Editing an antibody Fv against an addiction module antidote protein

The starting design was an antibody Fv set against helices and adjoining loops of an addiction module antidote protein from Hyphomicrobiales. All structures and binding outcomes here were computed, not measured.

Target: MAIETTPWEGTELLTSDEAIQAYLEIAFEDGDTKDIAMALGNIAKAKGMTHVAKEAGITREALYKSLSEKGDPKLSTLLGVMKALGLQLTVTPAHEAA

Starting design: VH: EVQLVESGGGLVQPGGSLRLSCAASGFTEIQLKANWVRQAPGKGLEWVANINLLFGTIYYVDSVRGRFTISRDNAKNSLYLQMNSLRAEDTAVYYCARFVRSEDPSGIRYRYYWGQGTLVTVSS VL: DIQMTQSPSTLSASVGDRVTITCRASQSIYNNLAWYQQKPRKAPKLLIYKASTLQSGVPSRFSGSGSGTEFTLTISSLQPDDFATYYCQQLRDGPYTFGGGTKVEIK

A model of the two together, with the target as the first chain:
Amino acid sequence: MAIETTPWEGTELLTSDEAIQAYLEIAFEDGDTKDIAMALGNIAKAKGMTHVAKEAGITREALYKSLSEKGDPKLSTLLGVMKALGLQLTVTPAHEAA
Amino acid sequence: EVQLVESGGGLVQPGGSLRLSCAASGFTEIQLKANWVRQAPGKGLEWVANINLLFGTIYYVDSVRGRFTISRDNAKNSLYLQMNSLRAEDTAVYYCARFVRSEDPSGIRYRYYWGQGTLVTVSS
Amino acid sequence: DIQMTQSPSTLSASVGDRVTITCRASQSIYNNLAWYQQKPRKAPKLLIYKASTLQSGVPSRFSGSGSGTEFTLTISSLQPDDFATYYCQQLRDGPYTFGGGTKVEIK
């Protein structure tokens, strides 16, 4: 018996590296701390929590907890997850208002 | 044409329940956040709850936590606020709002759309 | 929770006056502040986001400044359409609290 699943919007679209990058760009541009944690958690679920946790150097439980709505991941966790995704943080100048 | 339409307000006794709806249509831009904001008669604005429509993060003001539940139906592009255990201090006009992001070659732009509001009166 | 203290609560001014409204956050919100205008029985209208970025279609006489914990909305030359109530809102962390409002009245 096949279990029919309804796609969660956003998460369904996290199937390519380009989509994941765009999703994260919006999270860092517009999100608060919890938004960023949730965004990374959604990506980790799409990529495989066990794999991402291994590459980030923490347990699966610690990753899940860190990247939940109530989580506030340490910088080391953030950087480890970004590395596991093949991504790096960079900076660009902010836009000044007129 | 962008439209936000609130419904479900009315008169209810203390301890009662109501479900507010906010139907959204005509959006072509990324809907980033959806908010419920209320205003008691003659008073200021009070943020009540939101959901981030991309990431799923939900926040509530402390006075409604455990009593109100924000939810969505993405197929209908609708937002709901289930209000339980209503109190007199919950009497207000309830607005729904959408924070929206667009991007073109010249940059990122934001807009904030508001519905008309729906009145909730909690009275014996 | 981050509390927003807005002052003054009421302000009397004449057309042409420079009006300044202040908002203070209980902890740093960096630049995560929005300003709104509301007229009686109408929904609020966004004026400024990210402390200083003017929303499209908002007259240039409106400006915002500040960062961290202290923020200012300035109307450089008050017009008749500007008699309204103004609110700030912090957008750093939920709950996304509003200031108490400043009613700008005709003198």
């Amino acid at each position: 018996m096949a279990i029919e699943t309804t796609p969660w919007e956003g998460t369904e679209l996290l199937t390519s590296d380009e989509a994941i990058q765009a999703y994260l760009e919006i999270a860092f541009e517009d999100g608060d701390t919890k938004d960023i944690a949730m965004a990374l958690g959604n990506i980790a679920k799409a990529k495989g929590m066990t794999h991402v946790a291994k590459e980030a150097g923490i347990t699966r439980e610690a990753l899940y907890k860190s990247l939940s709505e109530k989580g506030d991941p340490k910088l080391s966790t953030l950087l480890g997850v970004m590395k596991a995704l093949g991504l790096q943080l960079t900076v660009t100048p902010a836009h000044e208002a007129a | 044409e962008v439209q936000l339409v609130e419904s479900g307000g009315g008169l209810v006794q203390p301890g009662g329940s109501l479900r507010l709806s906010c139907a959204a249509s005509g959006f072509t831009e990324i809907q980033l956040k959806a908010n419920w904001v209320r205003q008691a008669p003659g008073k200021g604005l009070e943020w009540v709850a939101n959901i981030n429509l991309l990431f799923g993060t939900i926040y509530y003001v402390d006075s409604v936590r455990g009593r109100f539940t924000i939810s969505r139906d993405n197929a209908k592009n609708s937002l709901y606020l289930q209000m339980n255990s209503l109190r007199a201090e919950d009497t207000a006009v309830y607005y729904c709002a959408r924070f929206v992001r667009s991007e073109d070659p010249s940059g990122i732009r934001y807009r904030y759309y508001w519905g008309q509001g729906t009145l909730v009166t909690v009275s014996s | 929770d981050i509390q927003m203290t807005q002052s003054p609560s009421t302000l009397s001014a004449s057309v042409g006056d420079r009006v300044t409204i202040t908002c203070r956050a209980s902890q740093s919100i960096y630049n995560n502040l929005a300003w709104y205008q509301q007229k009686p029985r109408k929904a609020p209208k966004l004026l400024i986001y990210k402390a200083s970025t003017l929303q499209s279609g908002v007259p240039s006489r409106f400006s915002g400044s500040g960062s961290g914990t202290e923020f200012t909305l300035t109307i450089s030359s008050l017009q008749p359409d500007d008699f309204a109530t103004y609110y700030c809102q912090q957008l750093r962390d939920g709950p996304y609290t509003f200031g108490g409002g400043t009613k700008v009245e005709i003198k």

Numbering is sequential along each chain. Binder residues are marked heavy or light, and unmarked residues belong to the target.

In CDR-H2, heavy F55 lay against Y23, I26, A27, D35 and A39, with heavy L54 beside it and heavy T57 and heavy Y59 reaching K34. In CDR-H3, heavy R101 formed a salt bridge with D30. Each variant was made from the best design so far, called the baseline, and compared with it.

The first variant combined heavy L to W at position 54 with heavy T to V at position 57, and the prediction was a large setback. The leucine had touched I26, and the threonine had hydrogen-bonded to D35. Tryptophan adds bulk and valine lacks the hydroxyl, but no reliable pose emerged to show which mattered.

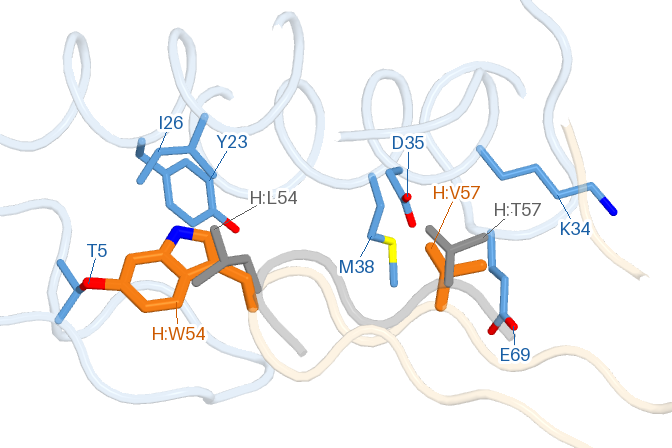
Heavy L to W at position 54 and T to V at position 57, with old side chains gray, new ones orange and target residues, including Y23, I26 and D35, blue. Only one of the repeated predictions is pictured each time, with dashes for its possible hydrogen bonds; the text goes by what most predictions agree on, which may be fewer bonds.

After heavy R to F at position 101 and light G to S at position 94, the modelled hold was far looser than the baseline's. The arginine had rested on I26 while pairing with D30, whereas the CDR-L3 glycine had no stable contact. The variant could not be placed confidently; lost charge is a plausible cause.

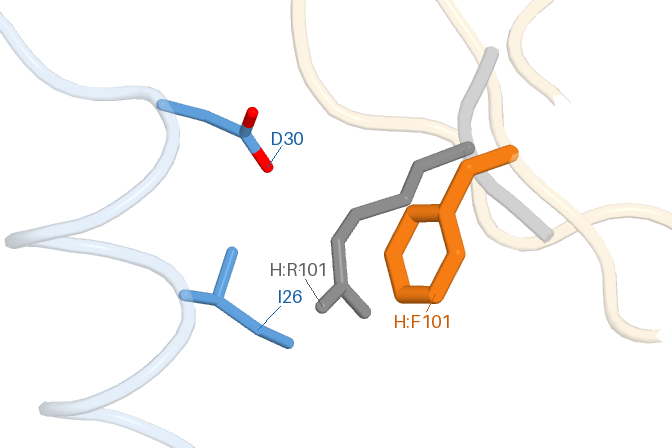
Heavy R to F at position 101, overlaid on the earlier pose near I26 and D30.

The predicted outcome for heavy R to Y at position 101 alone was a large loss, again without a trustworthy pose. Tyrosine can pack and donate a hydrogen bond, but it cannot replace the salt bridge to D30, which suggests that the charge mattered.

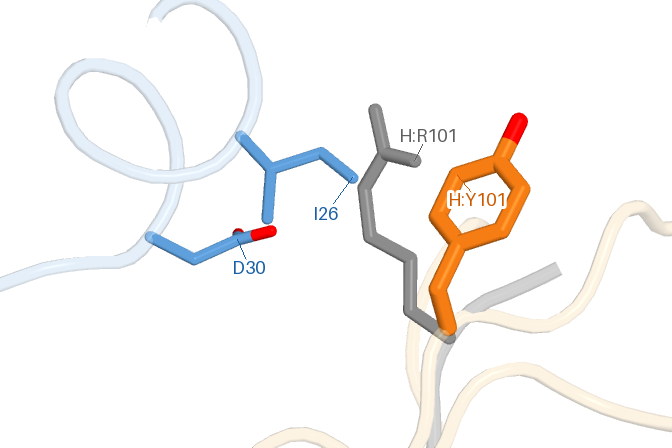
Heavy R to Y at position 101, overlaid on the earlier pose near I26 and D30.

Heavy L to F at position 54 was a computed setback. The ring lay against both Y23 and I26, but the pose moved and the backbone hydrogen bond to Y23 disappeared. A larger side chain may have added packing at the expense of backbone placement.

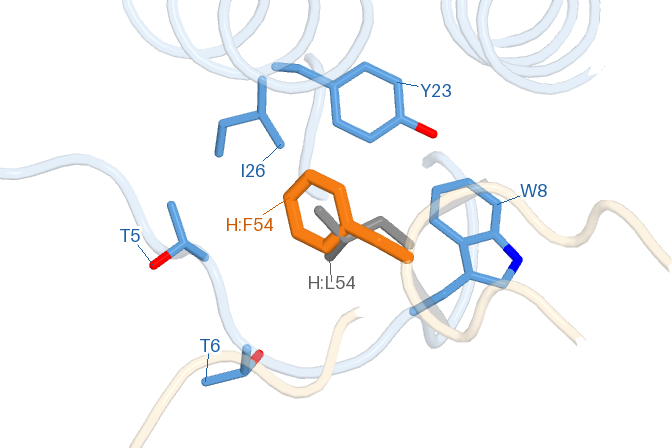
Heavy L to F at position 54, with W8, Y23 and I26.

With light L to M at position 91 and light P to K at position 95, the binder was predicted to hold more tightly, and this became the baseline. Neither CDR-L3 position made steady contact before or after. The pose shifted, costing heavy R101 its D30 salt bridge and removing some packing on D30 and D32. The contacts do not explain the gain, and neither edit can be credited alone.

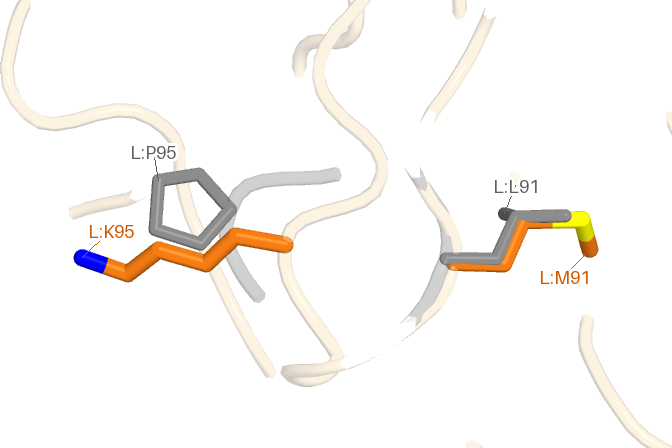
Light L to M at position 91 and P to K at position 95, with the old binder overlaid on the new pose and no target residue close enough to draw.

Against this baseline, heavy T to S at position 57 was a predicted wash and was not kept. Serine preserved the K34 packing and D35 hydrogen bond, while the heavy I58 backbone gained a bond to K34 in a shifted pose. Threonine's methyl group seemed dispensable.

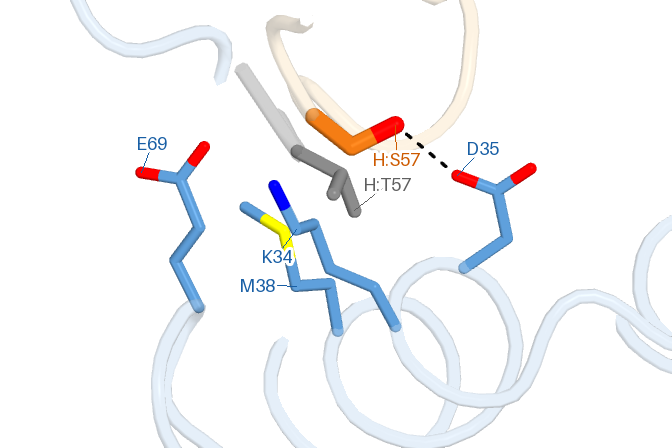
Heavy T to S at position 57, with K34 and D35.

Heavy I to Y at position 30 plus heavy G to S at position 56 gave a large predicted setback. In CDR-H1, the isoleucine had grazed I26, whereas tyrosine settled against P7 and W8. Serine lost the glycine's faint touch on M38, and the heavy F55 backbone lost its hydrogen bond to N42. Either edit could have displaced CDR-H2.

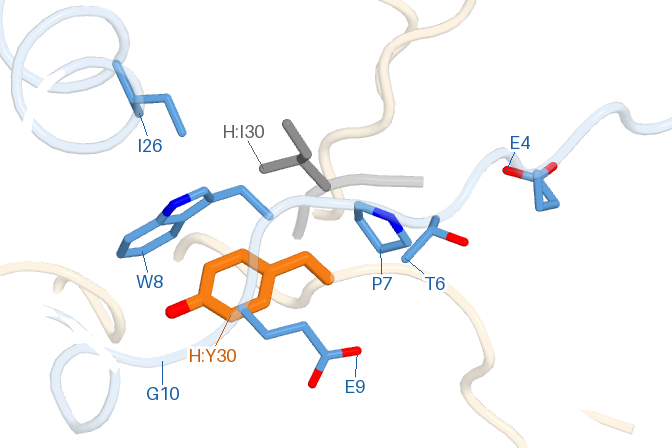
Heavy I to Y at position 30, with P7, W8 and I26.

After heavy F to R at position 99, the modelled grip was tighter, and the edit joined the baseline. This CDR-H3 phenylalanine had made no lasting contact, but arginine formed a salt bridge with D30. As the pose adjusted, framework residue heavy N74 gained contacts with T6 and E9. The likely benefit was giving D30 a positive partner again.

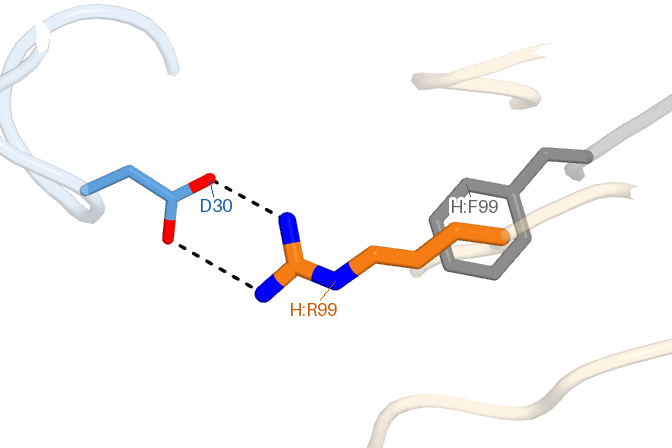
Heavy F to R at position 99, with D30.

The computed outcome for heavy T to A at position 57 with light Y to N at position 49 was a wash, so the baseline stood. Alanine still met K34 but could not hydrogen-bond to D35. Asparagine only brushed A98, which the framework tyrosine had packed against and hydrogen-bonded. A new bond from the heavy I58 backbone to K34 may have compensated.

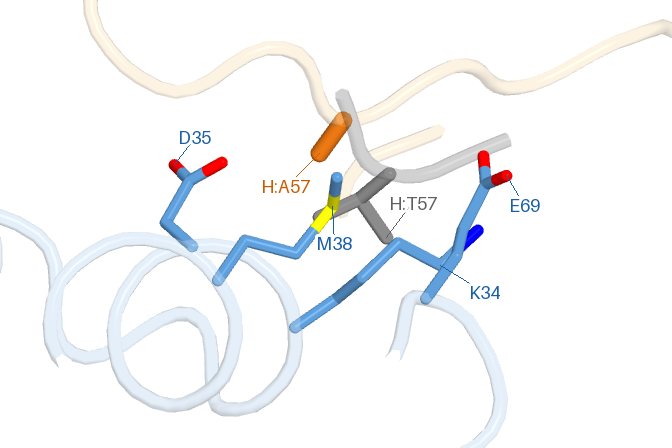
Heavy T to A at position 57, with K34 and D35.

Heavy L to P at position 54 was a severe predicted setback. Its backbone hydrogen bond moved from Y23 to W8, and it exchanged I26 for L13. Heavy F55 came away from I26 and D35, and heavy N52 lost its bond to D35. Proline restricts the backbone and probably misaligned the loop, outweighing new contacts elsewhere.

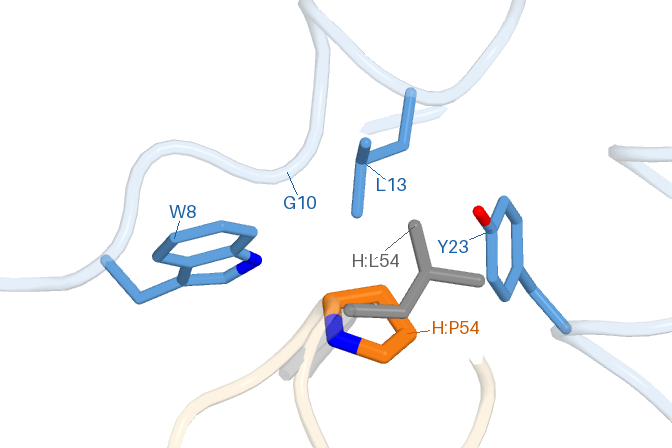
Heavy L to P at position 54, with the old binder overlaid on the new pose near W8, L13 and Y23.

With heavy Q to L at position 31, the binder was expected to hold about as tightly as the baseline, which was retained. Glutamine had only skimmed E4 and T5, and leucine found no steady partner. Heavy N74 also lost its T6 packing and E9 hydrogen bond, suggesting that this edge contributed little.

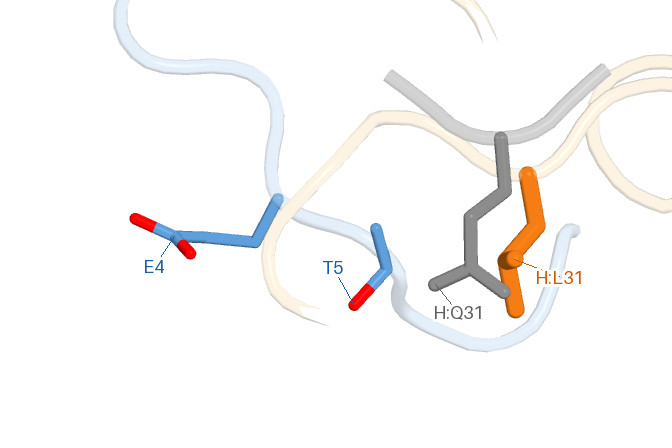
Heavy Q to L at position 31, with E4 and T5.

For heavy T to R at position 57, the predicted result was a large loss. Threonine had fitted against K34 and D35, while arginine yielded no dependable pose. Since serine and alanine had been tolerated, crowding or repulsion from K34 is likelier to blame than the missing hydroxyl.

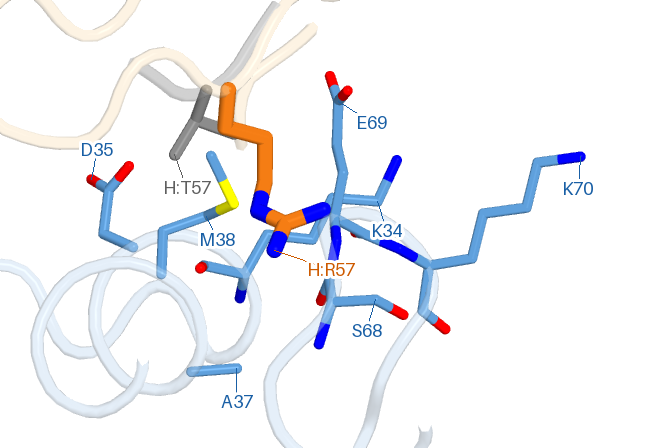
Heavy T to R at position 57, overlaid on the earlier pose near K34, D35 and M38.

Heavy F to M at position 55 with heavy Y to D at position 59 was a modelled setback. Methionine kept the ring's partners except D35, and aspartate traded tyrosine's D32 hydrogen bond and K34 packing for a K34 salt bridge. Heavy K33 also paired with D35. The new charge pairs apparently did not repay the losses, though the two edits cannot be separated.

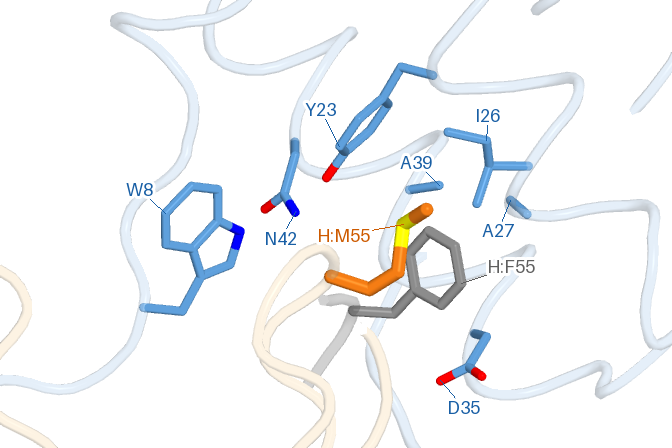
Heavy F to M at position 55, with Y23, I26, A27, D35 and A39.

After heavy R to S at position 101 and light Y to I at position 49, the predicted hold was far looser, and the pose was uncertain. In this baseline the arginine lay on I26 and formed a salt bridge with E29, while the tyrosine held A98. Because that tyrosine had been replaced before without a net cost, suspicion falls on losing the arginine.

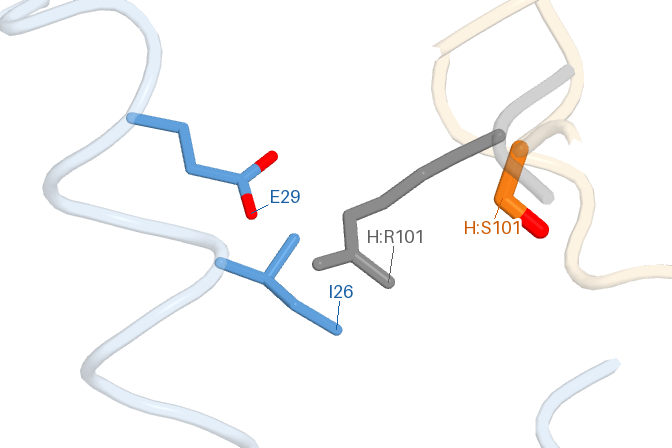
Heavy R to S at position 101, overlaid on the earlier pose near I26 and E29.

Compared with the baseline, heavy G to R at position 56 was a computed loss. Glycine had just reached M38; arginine hydrogen-bonded to the E9 backbone instead. The pose shifted and the bond between heavy F55 and N42 broke, as in the variant with serine here, so a side chain may have disturbed the loop's seating.

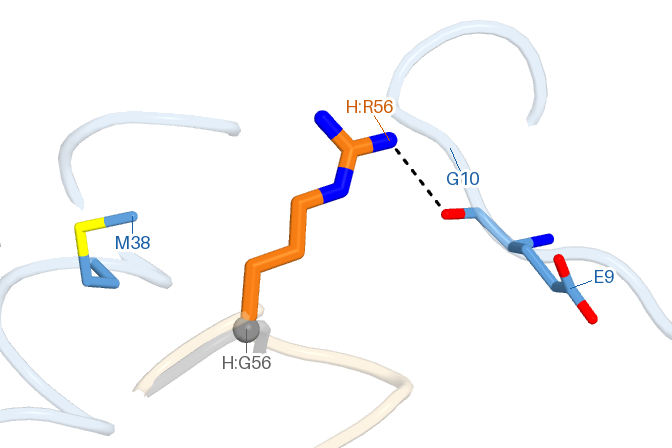
Heavy G to R at position 56, with E9, G10 and M38.

Heavy L to Q at position 54 with heavy R to L at position 101 was a large modelled setback. The binder took a different pose, with glutamine lying against W8 and Y23 and hydrogen-bonding to the latter, while the new leucine met A22. Both positions left I26 and the E29 salt bridge vanished, so either edit could have contributed.

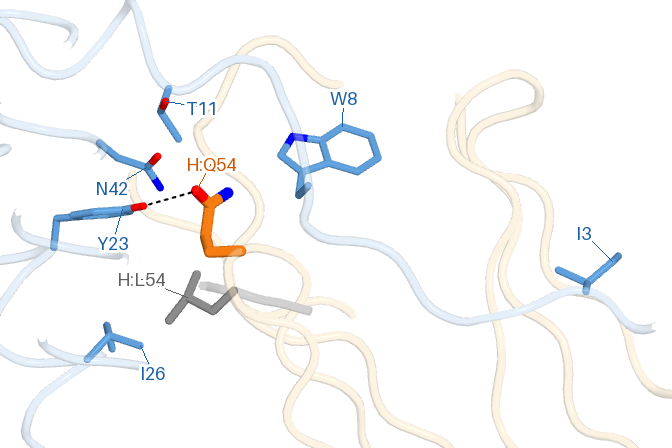
Heavy L to Q at position 54, with W8, Y23 and I26.

After heavy I to V at position 30 and heavy G to P at position 56, the binder was predicted to hold more loosely than the baseline. Valine kept the I3 contact that isoleucine now made, and proline grazed M38 as glycine had. Heavy T57 gained packing, but heavy L54 lost its packing on Y23. A stiffened CDR-H2 could explain this, although proline was not tested alone.

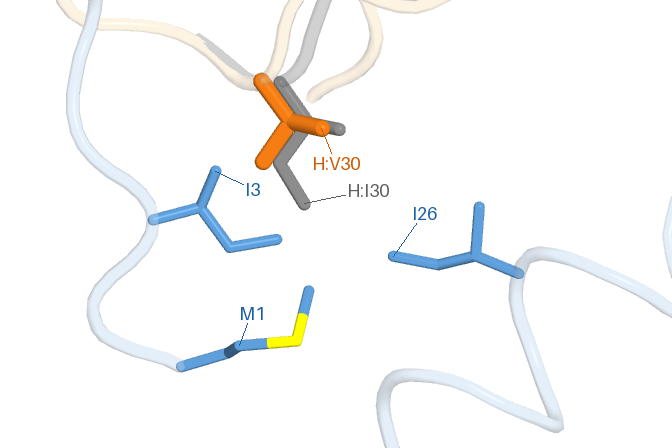
Heavy I to V at position 30, with M1, I3 and I26.

The computed outcome for heavy F to L at position 55 was a large loss. Leucine kept Y23, A27, D35 and the backbone bond to N42 but no longer reached I26 or A39. Heavy N52, heavy L54 and heavy N74 also lost hydrogen bonds. The broad ring probably filled this patch and steadied its neighbours in a way the smaller side chain could not.

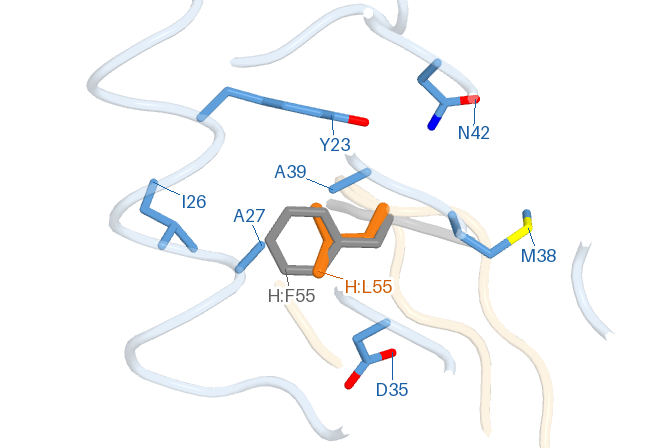
Heavy F to L at position 55, with Y23, I26, A27, D35 and A39.

The best design carried light L to M at position 91, light P to K at position 95 and heavy F to R at position 99. It was predicted to bind far better than the start, with moderate confidence in its modelled interface.

Final design: VH: EVQLVESGGGLVQPGGSLRLSCAASGFTEIQLKANWVRQAPGKGLEWVANINLLFGTIYYVDSVRGRFTISRDNAKNSLYLQMNSLRAEDTAVYYCARRVRSEDPSGIRYRYYWGQGTLVTVSS VL: DIQMTQSPSTLSASVGDRVTITCRASQSIYNNLAWYQQKPRKAPKLLIYKASTLQSGVPSRFSGSGSGTEFTLTISSLQPDDFATYYCQQMRDGKYTFGGGTKVEIK

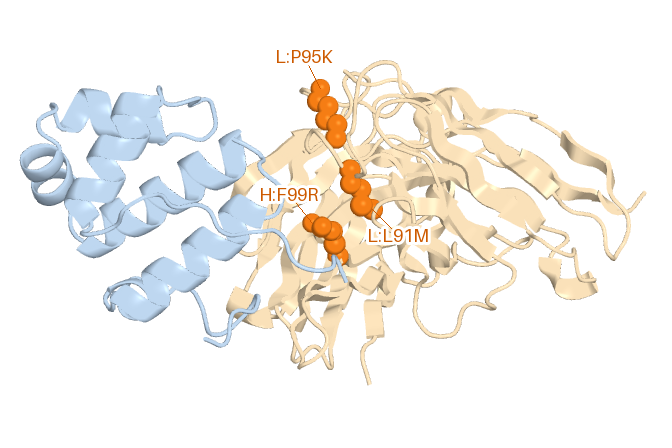
The whole final complex, with the target pale blue, the binder pale orange and side chains that differ from the start as orange spheres.

The predictions favored a binder that seated CDR-H2 on the hydrophobic patch around Y23 and I26, with phenylalanine at heavy 55, leucine at heavy 54 and glycine at heavy 56. Beside K34, heavy 57 suited threonine, serine or alanine, and tyrosine at heavy 59 supplied a hydrogen bond to D32. The acidic pair D30 and E29 favored positive partners, the arginines at heavy 99 and heavy 101. The two light-chain edits helped as a pair without steady target contact. By these predictions, the changes to avoid were removing the charge at heavy 101, giving up the ring at heavy 55, reshaping the loop at heavy 54 or heavy 56, and placing arginine beside K34 at heavy 57.